Student: The target is the nucleoside diphosphate kinase regulator from Bacillota: MPKVIYITKTDKEKLKSIIDDAMKNGKMLDKSMRKLEEEIENADVVDSSGIPQNIITMNSRAILHLNQEDIEVSLVYPEDADLSTNKLSVLSPIGTAILGYREGDRIKWEVPSGVTEIEIKKVTYQPEASGDYHV

The starting minibinder is: MSEEEYEEIRRLISEIFERMKGASEEERREVLKEAEEEMSKRPILRNAFIYFIIYFAMAPEYDEEEAIKYVMKRLKEREERER

Modelled complex:
């Protein structure tokens, strides 16, 4: 059963804008964008002040357990992505998988070697919870 | 990490990319399962493979040189952490 994710209104609007801009340029949406579009359309939309503090939102930082390793990542918009500093595009496989999930969630994720599990171990920074409007 | 270990890891990653070229999804899974088994025999190779799989999780597109660079960066960081 697919899980309904939480997303802020602001994040939904920005992500829709990214998808719409890709369509305006005559680009076919790739698989990650189509998956993201479906998730945000089905999401439980809440105000930034009302989103639970342990939900991964855009520009959140979280510790993930993935493939026997704990890694701290930032979930960012595509223009800010940087693998060398673990800034994951929301359009990446992991980025799409974790948006709107909460601390403690376990997400099935397909890697080339099979299916593995991503655990969201801790949300270390959520802009909304910190009152940080300059992310 | 010695120069010999660096070259060995580079070679192993290149072989994985070569074997996955034109492969079906199921064949790619088998290539990676075999690589995991071989690389699990020594700690440095096991760690390299762990980071290699994480690269696939994080990368929007797969590039051999980018994968090698990511793996080497993570191995260096691990060594610094363990000092």
């Amino acid at each position: 059963m697919p899980k309904v994710i939480y997303i802020t209104k602001t994040d939904k609007e920005k992500l829709k804008s990214i998808i719409d801009d890709a369509m305006k340029n005559g680009k076919m949406l790739d698989k990650s964008m189509r998956k993201l579009e479906e998730e945000i359309e089905n999401a439980d939309v809440v105000d930034s002040s009302g989103i639970p503090q342990n939900i991964i939102t855009m520009n959140s930082r979280a510790i993930l357990h993935l493939n026997q390793e704990d890694i701290e990542v930032s979930l960012v918009y595509p223009e800010d992505a940087d693998l060398s500093t673990n800034k994951l595009s929301v359009l990446s496989p992991i980025g799409t998988a974790i948006l709107g999930y909460r601390e403690g969630d376990r997400i099935k994720w397909e890697v080339p070697s099979g299916v593995t599990e991503i655990e969201i171990k801790k949300v270390t920074y959520q802009p909304e919870a910190s009152g940080d409007y300059h992310v | 990490m010695s120069e010999e270990e660096y070259e060995e890891i580079r070679r192993l990653i290149s072989e994985i990319f070569e074997r996955m070229k034109g492969a079906s999804e199921e064949e790619r899974r088998e290539v990676l399962k075999e690589a995991e088994e071989e690389m699990s025999k020594r700690p440095i190779l096991r760690n390299a493979f762990i980071y290699f799989i994480i690269y696939f999780a994080m990368a929007p597109e797969y590039d051999e040189e980018e994968a090698i660079k990511y793996v080497m960066k993570r191995l260096k960081e691990r060594e610094e952490r363990e000092r």

Tutor: All structures and outcomes here are computed rather than measured, with binding changes reflecting how a structure prediction model rates each variant's interface.

Student: What does R46→L/M58→V/E66→Y/R74→L do to the starting binder?

Tutor: It is predicted to impair binding. Originally, binder R46 hydrogen-bonds to target Q68, M58 rests against target L83, N86 and L88, E66 grazes target L83, and R74 lies against target I71. The variant cannot be placed reliably, so its contacts are unknown. The starting design remains the template, the best so far on which each variant is built.

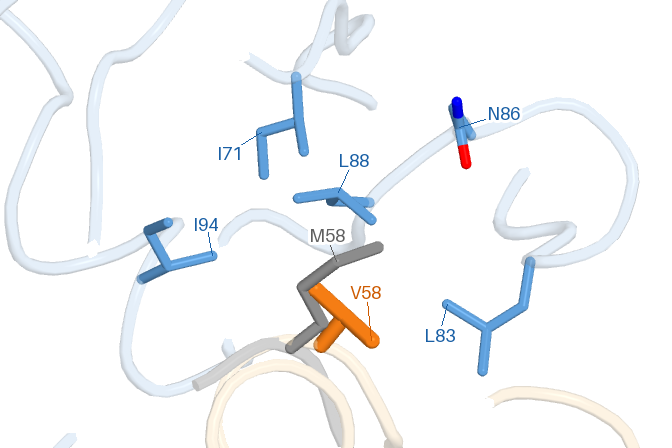
M58→V, with the old side chain in gray, the new one in orange, and target residues including L83, N86 and L88 in blue. Here and below, any dashes link polar atoms that lie close in one sampled model; the discussion ignores those that don't recur across predictions.

Student: What about Y51→F/I53→T/M58→A?

Tutor: Predicted affinity is about the same, so the template stays. F51 keeps tyrosine's contact with target E69, and A58 still reaches target L83 and L88, though not N86. T53 trades contact with target V111 for a hydrogen bond to target N67, while binder I50 loses its backbone bond to that residue. The gains and losses may cancel.

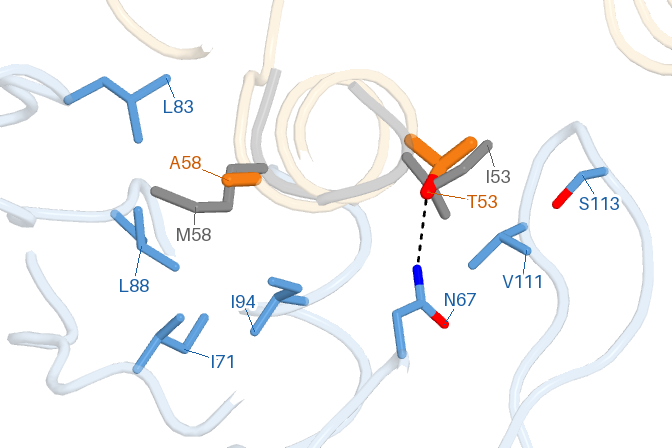
M58→A and I53→T, with target N67, L83, L88 and V111.

Student: And I54→F/A57→V/A59→G?

Tutor: The modelled interaction gets weaker, and no trustworthy pose emerges. In the template, I54 nestles against target L66, N67 and E69, while A59 brushes target L83 and P93. Binder A57 touches target I94 and W109 and makes a backbone-to-backbone hydrogen bond with I94. Such a close approach may leave little room for larger side chains.

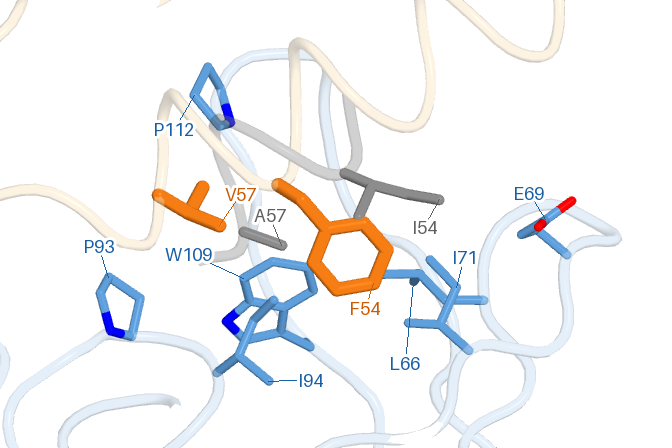
A57→V and I54→F, with target L66, E69, I94 and W109.

Student: How does Y51→F/A59→S/P60→V/R78→K fare?

Tutor: It is expected to enhance affinity and becomes the template. In the binder's loop, P60 has no steady contact, whereas V60 settles against target L91 and S92. S59 only skims the surface, F51 still touches target E69, and K78 preserves the salt bridge to it. Valine's added nonpolar contact is a plausible cause, though the four mutations arrive together.

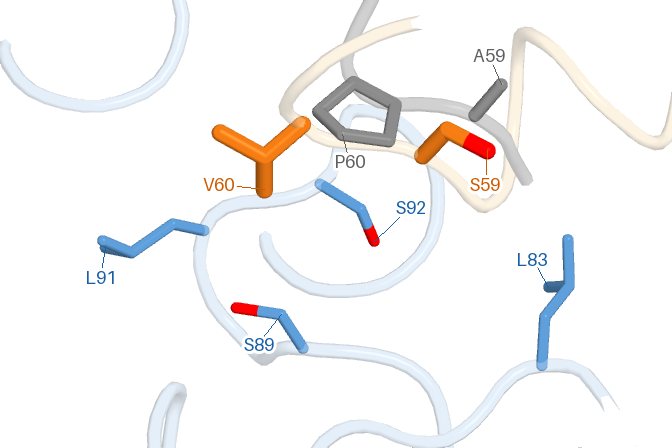
P60→V and A59→S, with target L83, L91 and S92.

Student: What happens with I50→N/I54→S/M58→F?

Tutor: Predicted affinity is lower. N50 gives up the backbone bond and most of the contact with target N67. S54 hydrogen-bonds to that asparagine but loses isoleucine's packing. F58 leaves target L83 and reaches target L66, I71 and I94, while binder A57 stops packing against I94. The ring may be disturbing its neighbours' fit despite some gains elsewhere.

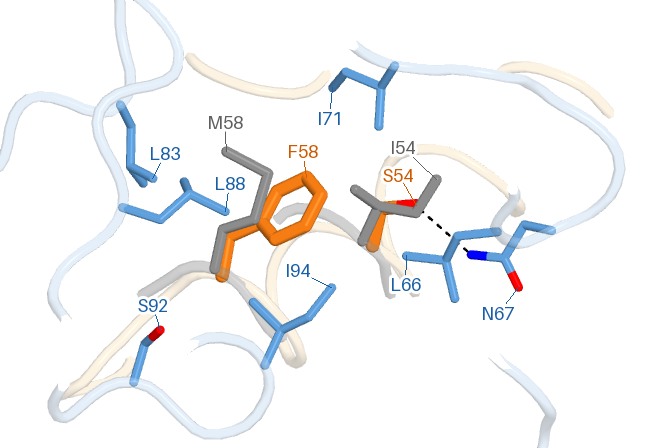
M58→F and I54→S, with target L66, N67, I71 and I94.

Student: What about F51→Y/E66→R?

Tutor: This pair is computed to be unfavorable. Either ring at binder position 51 lies against target E69, and R66 loses only a glancing touch with target L83. These small contact changes do not explain the result.

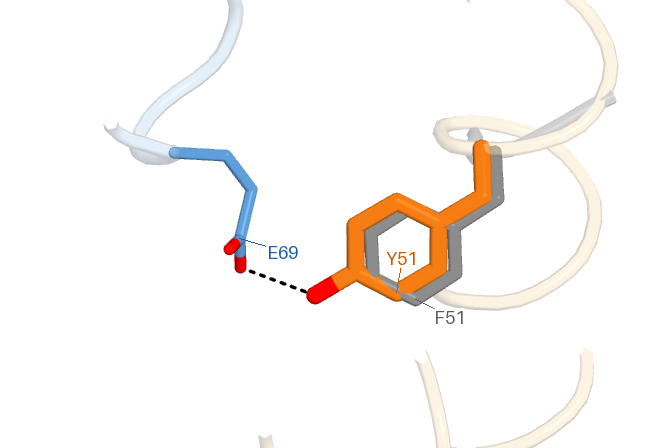
F51→Y, with target E69.

Student: And I54→K/R74→P?

Tutor: Predicted affinity is far lower, with no dependable pose. The template's I54 sits against target L66, N67 and E69, and its R74 forms a salt bridge with that same glutamate. Lysine probably puts a charge where nonpolar packing is preferred, while proline removes the bridge and may distort the binder's fourth helix.

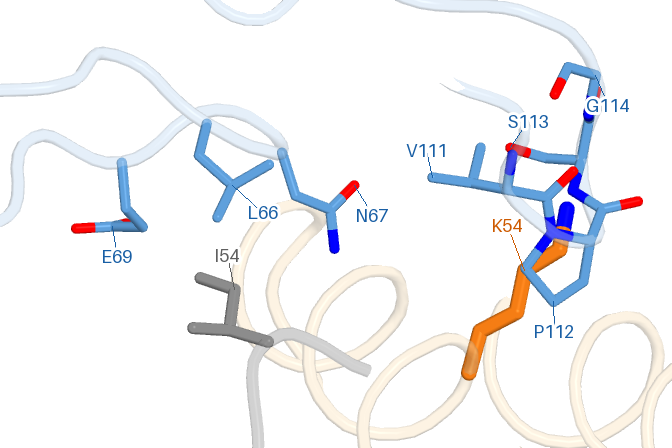
I54→K laid onto the template's pose, with target L66, N67 and E69.

Student: What does I50→N/K73→L do?

Tutor: It leaves predicted binding essentially unchanged and is not kept. This time N50 retains the backbone bond to target N67, losing only the packing. L73 replaces a hydrogen bond to the backbone of target S84 with packing against that residue. Both binder positions seem to have some latitude.

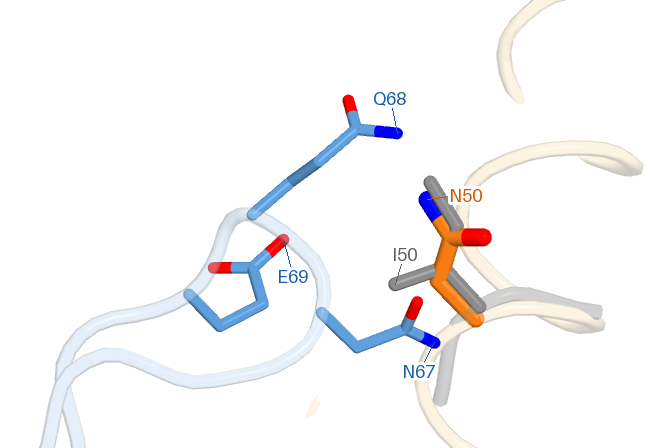
I50→N, with target N67, Q68 and E69.

Student: How about E5→D/F51→H/I53→T/M58→L?

Tutor: That is expected to reduce affinity. Binder position 5 has no steady contact either way, and H51 still meets target E69. T53 leaves target P112 to hydrogen-bond with target N67, which loses its bond to binder I50. L58 adds target I71 and I94 to its contacts. No clear culprit appears, although the more polar histidine may be a poor substitute for phenylalanine.

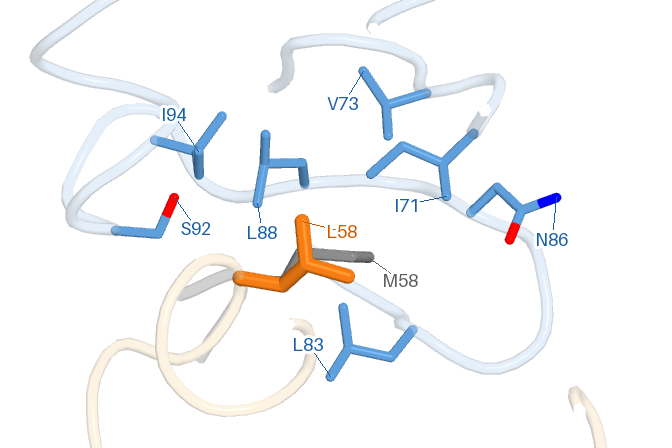
M58→L, with target I71, L83, L88 and I94.

Student: And E66→R/Y70→K?

Tutor: The modelled interaction weakens. K70 turns tyrosine's light touch into a hydrogen bond with the backbone of target L83, but R66 has no steady partner. Elsewhere, binder I50 loses its bond to target N67, I54 its contact with target E69, and Y55 its contact with target L83. The new bond apparently cannot offset a looser third helix.

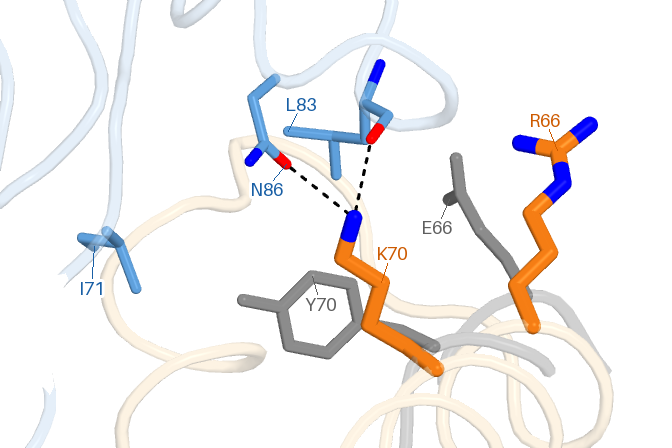
Y70→K and E66→R, with target I71, L83 and N86.

Student: What comes of I50→H/M58→L/V60→L?

Tutor: It is predicted to impair binding. H50 keeps the backbone bond to target N67 but shifts its packing to target Q68. Both leucines keep their predecessors' partners: target L83 and L88 for L58, and target L91 and S92 for L60. Side-chain shape may matter, but the contacts alone give little explanation.

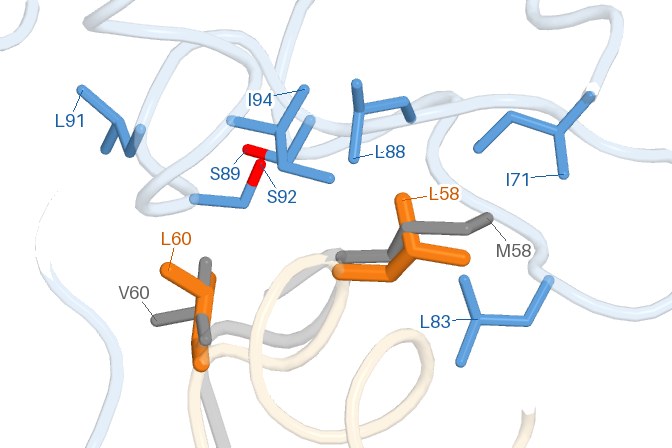
M58→L and V60→L, with target L83, L88, L91 and S92.

Student: What about E36→F/F51→H/V60→H?

Tutor: The combination is computed to be unfavorable. Binder E36 hydrogen-bonds to both the backbone and side chain of target S113, whereas phenylalanine can only lean on it. H60 keeps target L91 but loses S92, and H51 stays against target E69. Binder I50 also loses its bond to target N67, and I54 its contact with target E69. Any of these losses could contribute.

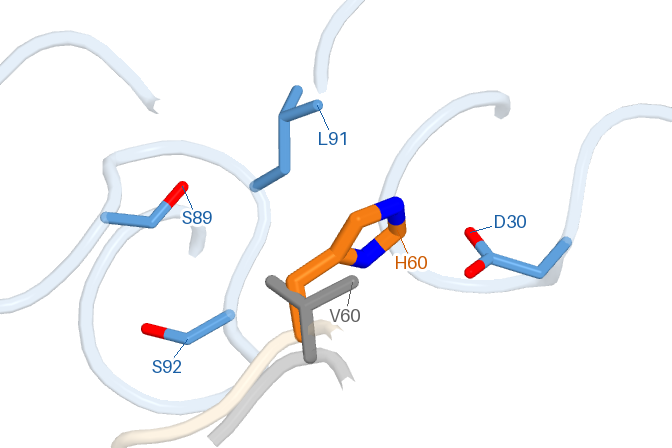
V60→H, with target L91 and S92.

Student: And E36→I/A57→R/M58→P/R74→Y?

Tutor: The modelled interaction gets much weaker, and the binder's placement is uncertain. The mutations remove the side chains that hydrogen-bond to target S113, pack against target L83 and L88, and pair with target E69. Arginine probably crowds the spot where binder A57 meets target I94, and a proline next door may deform the helix.

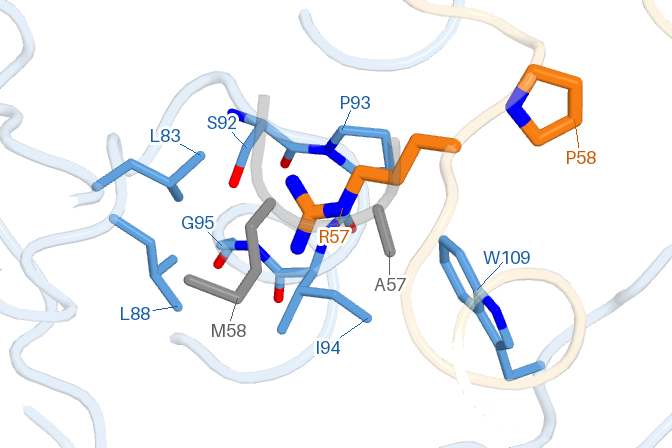
A57→R and M58→P laid onto the template's pose, with target L83, L88, I94 and W109.

Student: How does M58→Q/Y70→W turn out?

Tutor: Predicted affinity drops. Q58 holds on to target L83 but not L88, perhaps because a polar amide suits these leucines poorly, and W70 merely grazes target L83. Hydrogen bonds to target N67 and S84 disappear, and binder R29 comes near target K31, bringing positive charges together.

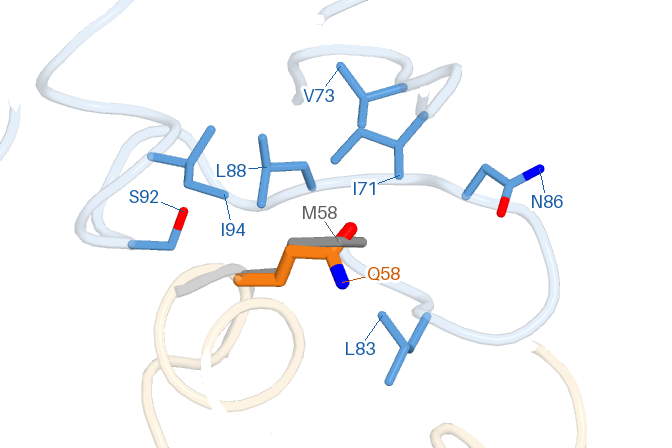
M58→Q, with target L83, N86 and L88.

Student: What does I53→T/M58→A do on this template?

Tutor: It is predicted to improve binding, and both mutations are carried forward. T53 exchanges contact with target P112 for a hydrogen bond to target N67, a natural partner for a hydroxyl. A58 touches target L83 and L88 with less bulk. Binder I50 and K73 lose their bonds to target N67 and S84, respectively. The same pair is neutral alongside Y51→F in the starting design, so its value may depend on the binder's S59, V60 or K78.

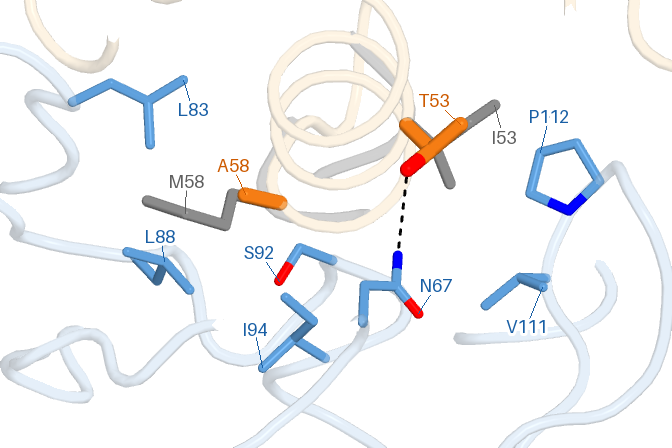
M58→A and I53→T, with target N67, L83, L88 and P112.

Student: What about R28→V/F56→L/L75→V?

Tutor: The modelled interaction gets stronger, making this the template. V28 gains a faint touch with target P112, L56 keeps phenylalanine's contact with that proline, and binder position 75 still has no steady partner. The benefit may be indirect: binder R29 gains a salt bridge to target E110 and contact with target S113, while A57 shifts from target W109 to V111. Against that, binder A58 loses target L88, and R74 loses a hydrogen bond to target N86.

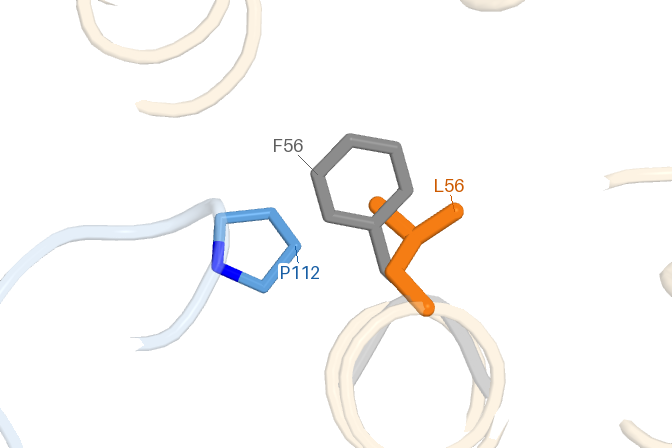
F56→L, with target P112.

Student: And E37→K/P43→K?

Tutor: Predicted affinity holds level, so the template stays. Neither position makes steady contact with the target before or after. Elsewhere, binder A58 and K78 gain packing against target L88 and E69, respectively, while binder R29 loses it against target S113.

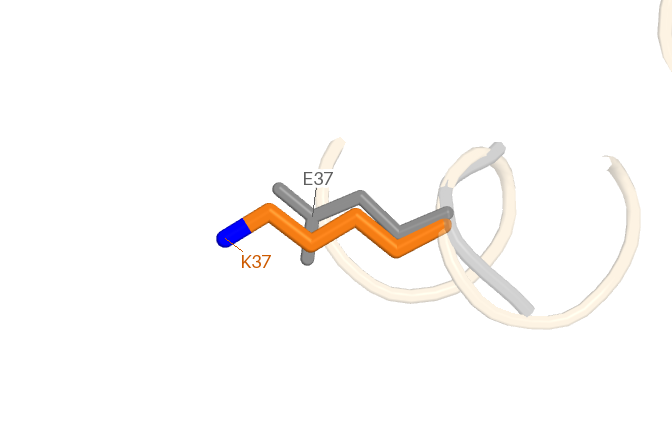
E37→K, with no target residue near enough to draw.

Student: What happens with F51→Y/T53→I/V60→P?

Tutor: These reversions are expected to reduce affinity sharply. Y51 adds a hydrogen bond to target E69, but I53 loses the one to target N67, and P60 no longer holds target L91 and S92. The salt bridge from binder R29 to target E110 also goes, as does binder I54's contact with target N67. This suggests that T53 and V60 matter, without separating their contributions.

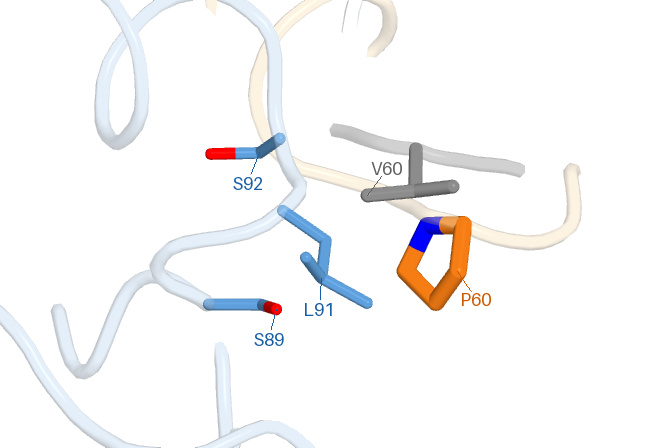
V60→P, with target S89, L91 and S92.

Student: Which design is best overall?

Tutor: The current template, whose predicted affinity is far higher than the starting design's and whose interface is modelled with confidence. It carries R28→V/Y51→F/I53→T/F56→L/M58→A/A59→S/P60→V/L75→V/R78→K.

Its sequence is: MSEEEYEEIRRLISEIFERMKGASEEEVREVLKEAEEEMSKRPILRNAFIFFTIYLAASVEYDEEEAIKYVMKRVKEKEERER

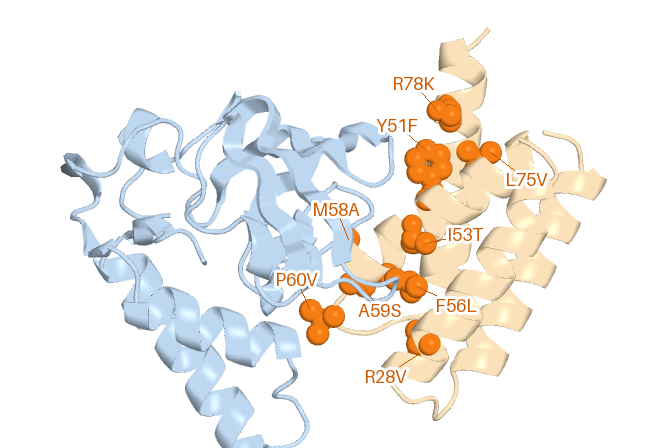
The whole final complex, with the target in pale blue, the binder in pale orange, and side chains that differ from the start as orange spheres.

Student: So what does this target want from a binder?

Tutor: The predictions favor a closely fitting, mostly nonpolar third helix on the binder. That means F51 against target E69, I54 against target N67, E69 and I71, Y55 and a small A58 against target L83, and L56 against target P112. A small A57 bonds backbone to backbone with target I94, T53 supplies a hydrogen bond to target N67, and V60 in the following loop covers target L91 and S92.

Around this core, they favor complementary charges: binder K78 and R81 with target E69, binder R29 with target E110, and binder E25 with target K31. Binder K73 and R74 hydrogen-bond to the target backbone at S84 and D70.

They disfavor variants that enlarge binder A57, replace I54, R74 or V60, put histidine at 51 or arginine at 66, or introduce proline into the contacting helices. Because every variant combines mutations, these preferences are inferred from combinations rather than established for single positions.